# A nanobody against an asterid Defective in cullin neddylation protein

Let's begin with a histidine. It sits on a loop of our target, the Defective in cullin neddylation protein from asterids, beside a largely hydrophobic patch of helices.

Here is the target: MRKGNNKKGYSNPTSSSYSSASGRAVNEWEYYDQLYNTYANKSCGMIDPEGIERLCSDLQVAHTDVRILMLAWKMQAEKQGYFTLEEWRRGLKRLRADTIAKLKKALPELQQEVRRSTNILDFYTYAFKYCLTGMKKS

And here is our starting nanobody: QVQLVETGGGLVQAGGSLRLSCATSGFTFRFNAMGWYRQAPGKERELVASINPFSGTNYADSVKGRFTISRDNAKNTISLEMNSLKPDDTAVYYCNIISPFGLENKNWGQGTQVTVSS

A model of the two together, with the target as the first chain:
Amino acid sequence: MRKGNNKKGYSNPTSSSYSSASGRAVNEWEYYDQLYNTYANKSCGMIDPEGIERLCSDLQVAHTDVRILMLAWKMQAEKQGYFTLEEWRRGLKRLRADTIAKLKKALPELQQEVRRSTNILDFYTYAFKYCLTGMKKS
Amino acid sequence: QVQLVETGGGLVQAGGSLRLSCATSGFTFRFNAMGWYRQAPGKERELVASINPFSGTNYADSVKGRFTISRDNAKNTISLEMNSLKPDDTAVYYCNIISPFGLENKNWGQGTQVTVSS
């Protein structure tokens, strides 16, 4: 059984985050959301592993390239293999990247950011936790 | 492009030991989690040991306490020390990068055969 969208109370968590950001024109998020929707699975409303693979293809990096995990770190993404709209908005706004071209340019800068001594342990701690959420005993 | 070369396999009696090595190139090794996988005839390839860039390790229950994964960031290699080998450990062993997103790797080395006789 696929982990589905909530079948009842189809309520997008963006409502609370969106309310917190009220007072700005909704156009602030338009390009971030349009890009998100390119990769999101319409059934679950999230970017899923297939969407991440397509994102990686468009960025011209492998999904095993650590820079994609650094992107997940910037978003503070929680569920392995999935990005929510809220996570996407947070991360990509911090990177000021609302297009694939800008996101590609941001990857080297993100890599340098992670290498700073104050960030490297935080990134590795995040990465360890993130990979545990997807690791299943078999 | 990513290259993965496994060595160190062979024939060994049950209770014996082997040390596998994986030489890598074509990616930024020190930032990647790496794993050893194995595939027995007629079975799916399975992850048996992993090591993150900070040298944190994880093991499948079937090998825990017997296998030790290690990494050498200066040489871009990982190793698998296998002790107390059992016939059930017989398989082709492969190394690869661990997908942080649960995606399957498409690029595999030739692997190295480990055969444990009783």

Numbering runs sequentially along each chain, not by an antibody scheme. Every structure and every shift in binding is a computed prediction, unconfirmed by measurement.

That histidine is the target's H63, and the nanobody's CDR3 hydrogen-bonds to it while reaching into the patch. CDR1 lies against target T64 and V66, and CDR2 against target Y124 and M135. Each candidate mutates the best design so far, which we'll call the parent sequence.

1. We start with S99N in CDR3, and predicted binding is weaker. The serine hydrogen-bonds to target H63. Asparagine may be too long for that spot, but the model cannot place this candidate reliably.

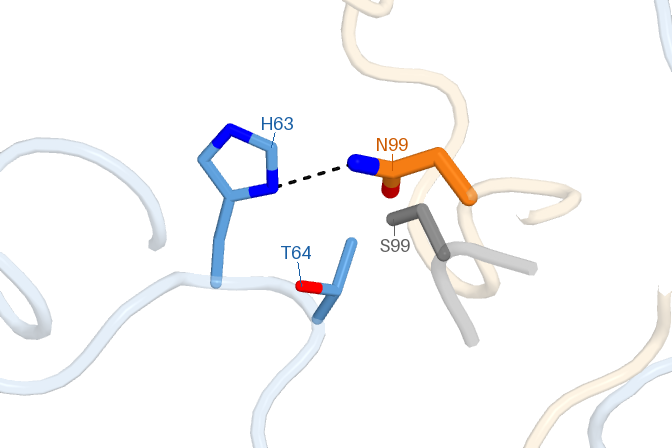
S99N beside target H63 and T64, with the old side chain gray, the new one orange and target residues blue. Each close-up shows one of several predicted models, with close polar atoms joined by dashes; the description keeps to bonds found in a majority of the models.

2. With S50M in CDR2 and L103I in CDR3, the modelled interface improves. Methionine rests against target M135, which serine only grazes. Isoleucine keeps leucine's contacts with target P49, E53 and H63 and adds I52. The nanobody also shifts, so its F31 gains target F123 while its F54 leaves target Y124. Added hydrophobic contact plausibly helps, though this candidate cannot separate the mutations. Both enter the parent sequence.

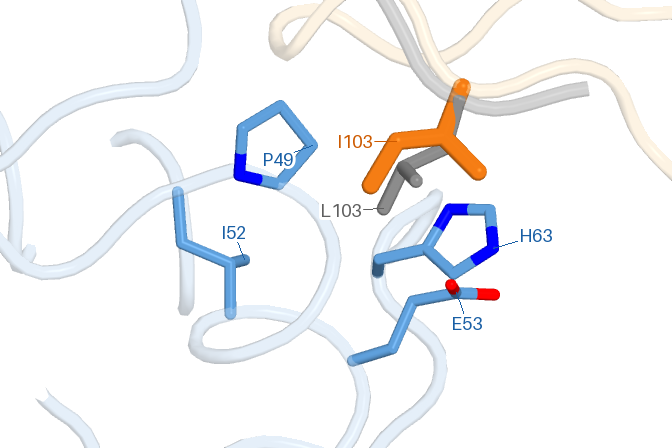
L103I with target P49, I52, E53 and H63.

3. Next come S99H and F101N, both in CDR3, and predicted binding is much weaker. No dependable structure emerges. In the parent sequence, S99 bonds to target H63, and F101 nestles among target I52, I68, A72, F83 and Y130. Crowding the first site or putting an amide in the oily second could each be costly.

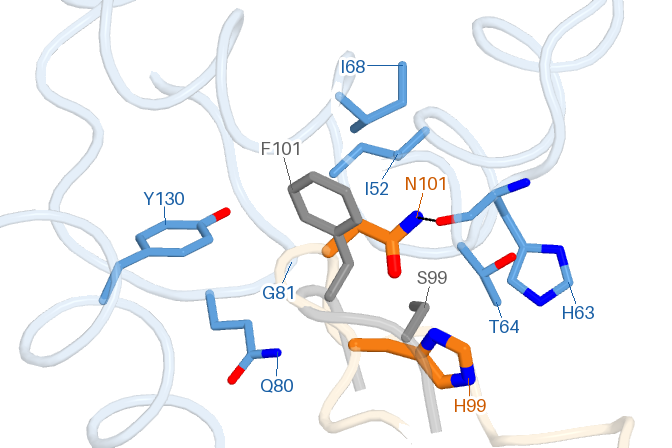
F101N and S99H with target I52, H63, T64, I68 and Y130.

4. Under P100N in CDR3, the modelled interface deteriorates. Proline touches target L69, and its backbone hydrogen-bonds to target Q80. Asparagine keeps L69 and bonds to target Y130 and the G81 backbone. But the nanobody moves, and its F31 loses target V66, F123 and Y124, apparently more than the new bonds repay.

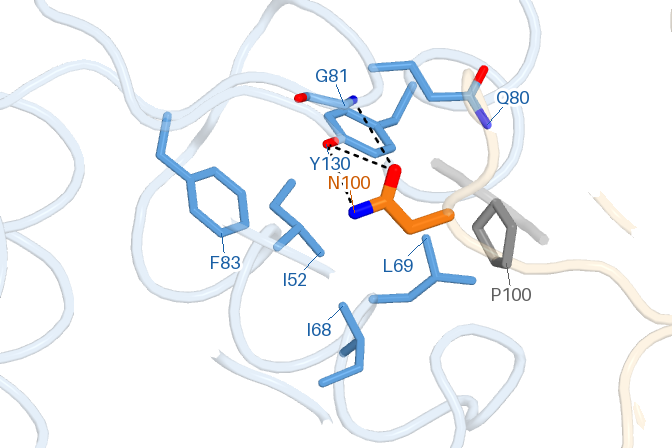
P100N with target L69, Q80, G81 and Y130.

5. G56I in CDR2 makes predicted binding stronger. Glycine, having no side chain, hardly reaches target M135. Isoleucine lies against both L132 and M135, probably covering exposed hydrophobic surface on the target. We carry it forward.

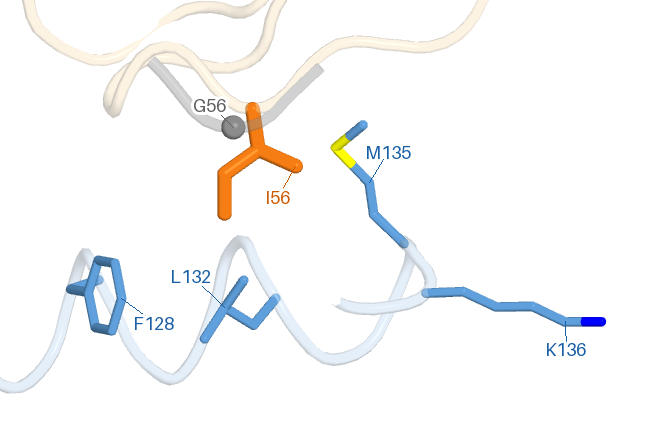
G56I with target F128, L132, M135 and K136.

6. Now I103L returns leucine to CDR3, and the modelled interface deteriorates sharply. Target P49, E53 and H63 stay in contact, but I52 drops out. Farther off, binder F31 loses target L69 and A127. These side chains are isomers, so the position of the branch seems to decide the fit.

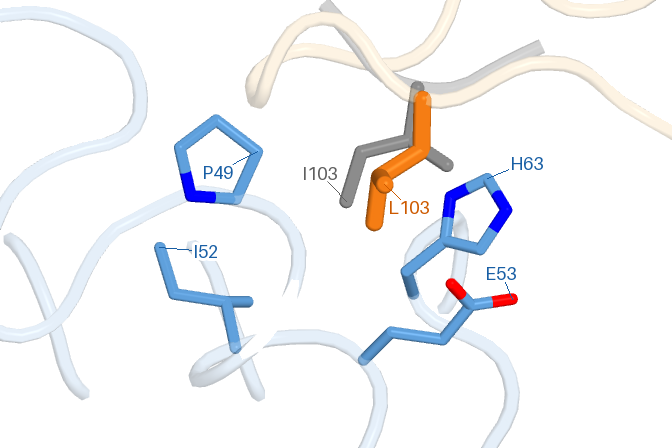
I103L with target P49, I52, E53 and H63.

7. For F31L in CDR1, predicted binding is far weaker. The ring spans target V66, L69, F123, Y124 and A127, whereas leucine reaches only V66. Hydrophobicity alone appears insufficient, and bridging these helices may take a broad aromatic face.

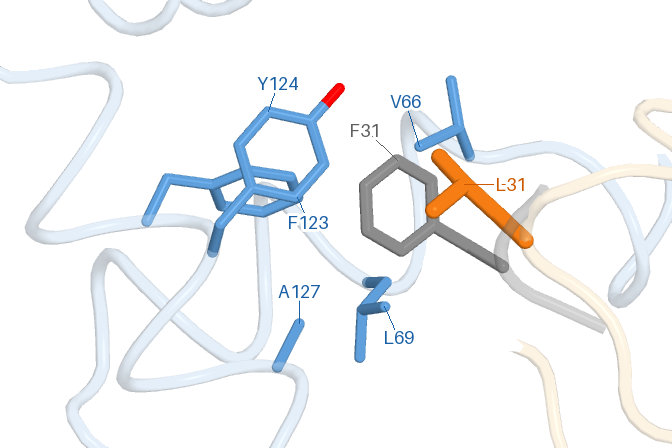
F31L with target V66, L69, F123, Y124 and A127.

8. Pair F31M in CDR1 with F101E in CDR3, and predicted binding is much weaker. The placement is too uncertain to read new contacts. Both rings leave their hydrophobic sites, and burying glutamate's charge would be expensive, but we cannot divide the blame.

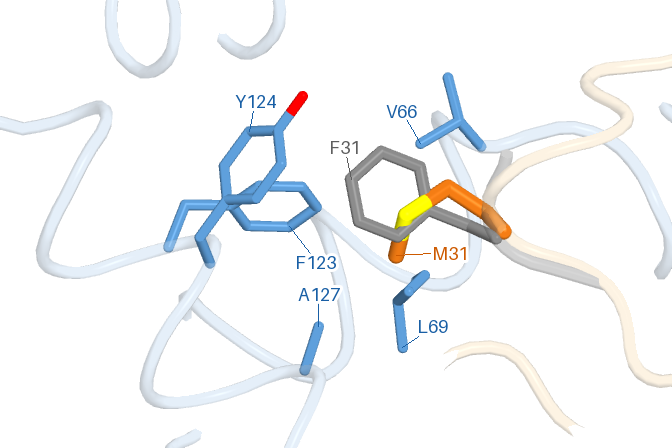
F31M, laid onto the parent's pose, with target V66, L69, F123, Y124 and A127.

9. With M50I and N58L in CDR2, the modelled interface deteriorates greatly. Isoleucine keeps methionine's contact with target M135, and leucine meets it more fully than asparagine does. Elsewhere, binder F31 loses target L69 and A127, and binder F54 loses target C131. Those losses may outweigh the local gain.

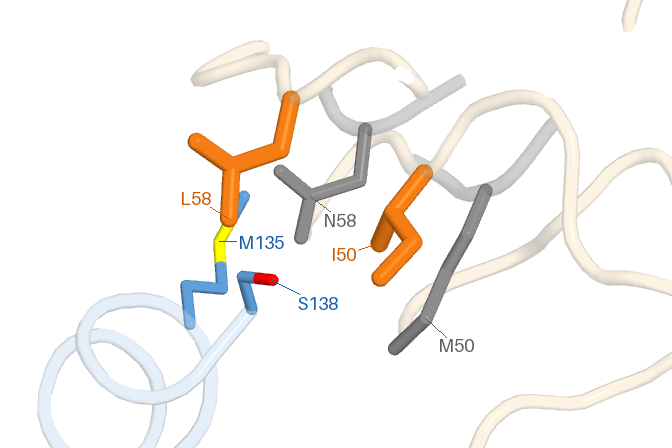
N58L and M50I with target M135 and S138.

10. E104K reverses a charge in CDR3, and predicted binding is weaker. Glutamate only brushes target H63, and lysine finds no lasting partner. The effect may run through the loop, since binder S99 no longer presses against target H63 and T64, and binder P100 loses target L69.

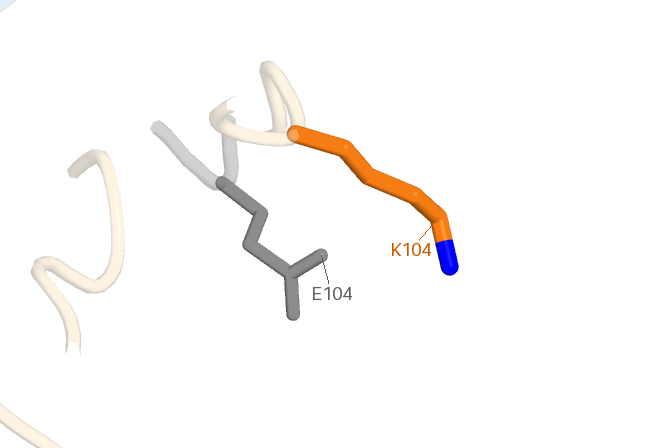
E104K, with no target residue near enough to draw.

11. Take P53L and F54T together in CDR2, and the modelled interface deteriorates. Leucine touches target C131, just as proline does. Phenylalanine, however, covers target A127, F128 and C131, while threonine keeps only F128. The missing ring is a plausible cause, though losing proline's rigidity could also matter.

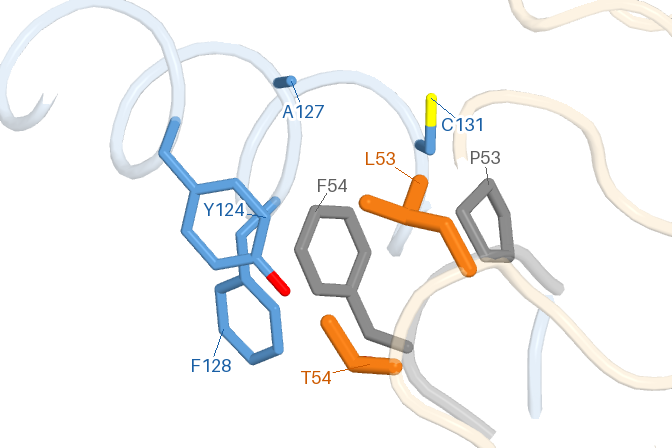
F54T and P53L with target Y124, A127, F128 and C131.

12. Here is F101S alone in CDR3, and predicted binding is far weaker, with no trustworthy placement. A small polar serine presumably cannot fill the pocket around target I52, I68 and Y130. This time we can pin the loss on position 101.

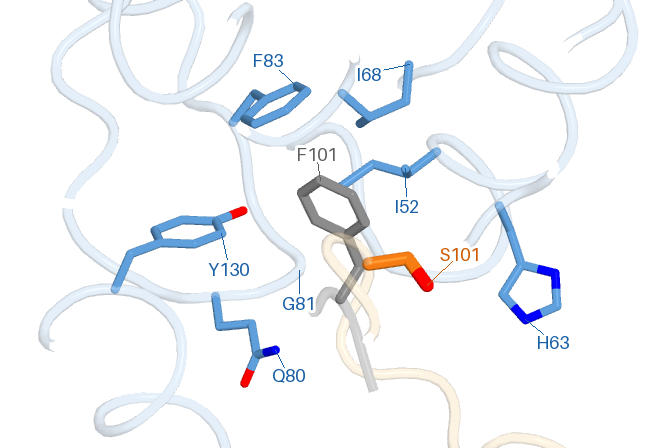
F101S with target I52, I68, F83 and Y130.

13. With N32H in CDR1, the modelled interface deteriorates severely. Histidine keeps asparagine's hydrogen bond to the backbone of target T64, but not its close packing there. The nanobody shifts, its T28 leaving target V66 and its F31 leaving target L69 and F123. The bulkier ring may push CDR1 out of place.

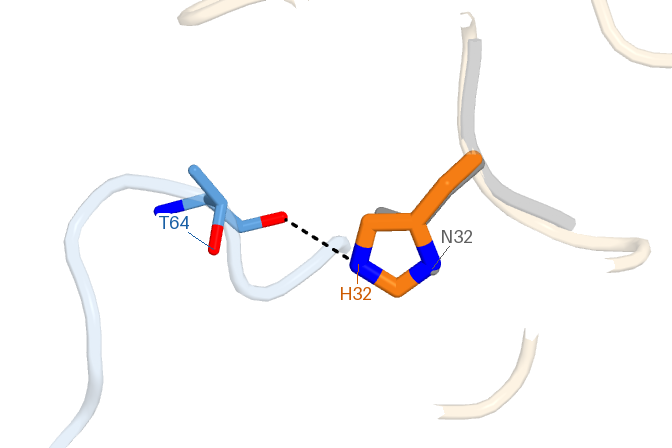
N32H with target T64, the old binder laid onto the new pose.

14. R30V in CDR1 and I56F in CDR2 give weaker predicted binding. Arginine skims target Y124, while valine has no consistent contact. Phenylalanine keeps isoleucine's partners, target L132 and M135, and adds F128. These contacts don't explain the result.

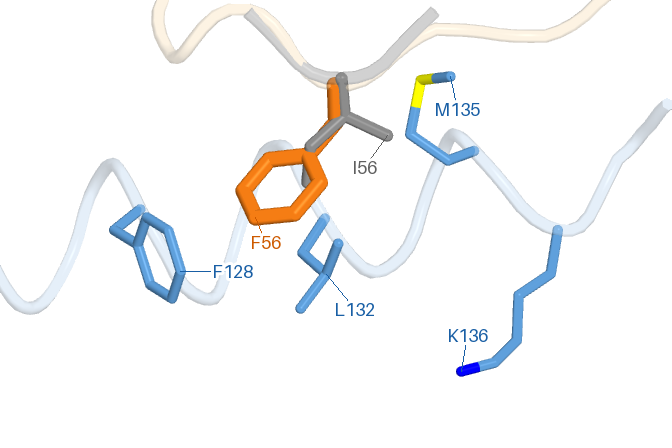
I56F with target F128, L132, M135 and K136.

15. With P100L in CDR3, the modelled interface improves. Leucine gives up proline's backbone bond to target Q80, but keeps target L69 and reaches C131. Binder T28 gains a backbone hydrogen bond with target T64, although binder S99 and F101 shed some packing. Given asparagine's result, this position seems to prefer a nonpolar side chain. We keep the mutation.

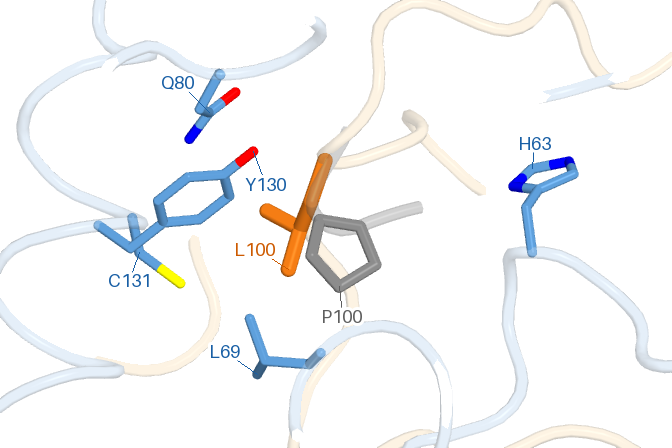
P100L with target H63, L69, Q80, Y130 and C131.

Our best design therefore carries S50M, G56I, P100L and L103I. Its interface is modelled with confidence, and its predicted binding is much stronger than the starting nanobody's.

Here is its sequence: QVQLVETGGGLVQAGGSLRLSCATSGFTFRFNAMGWYRQAPGKERELVAMINPFSITNYADSVKGRFTISRDNAKNTISLEMNSLKPDDTAVYYCNIISLFGIENKNWGQGTQVTVSS

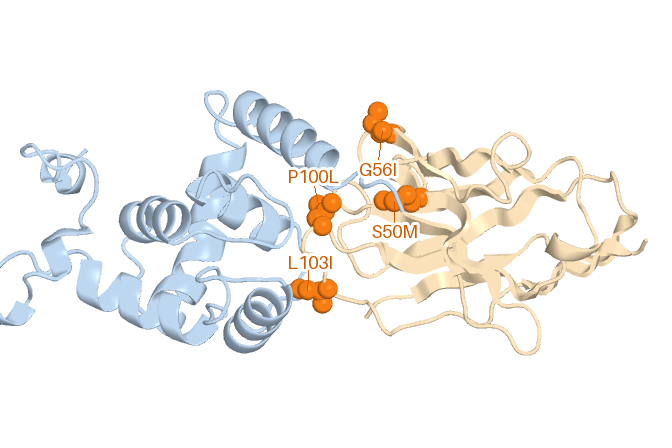
The whole final complex, target pale blue and binder pale orange, with the side chains from S50M, G56I, P100L and L103I as orange spheres.

So what does this target want? The predictions favor phenylalanine at binder position 101, in the pocket by target I52, I68 and Y130, and at binder position 31, bridging target V66 and F123. A ring at 54 may help too, though it is never changed alone. Around these anchors, they favor nonpolar side chains of particular shapes: isoleucine at 103 against target I52, leucine at 100 against target L69 and C131, and isoleucine at 56 against target L132 and M135. Methionine at 50 fits that pattern, without separate evidence.

Beside target H63 and T64, the predictions favor the binder's compact polar S99 and N32, with glutamate over lysine at 104. They argue against enlarging those hydrogen-bonding residues, putting polar or charged groups at 101, and gaining new contacts at the price of unseating the binder's F31.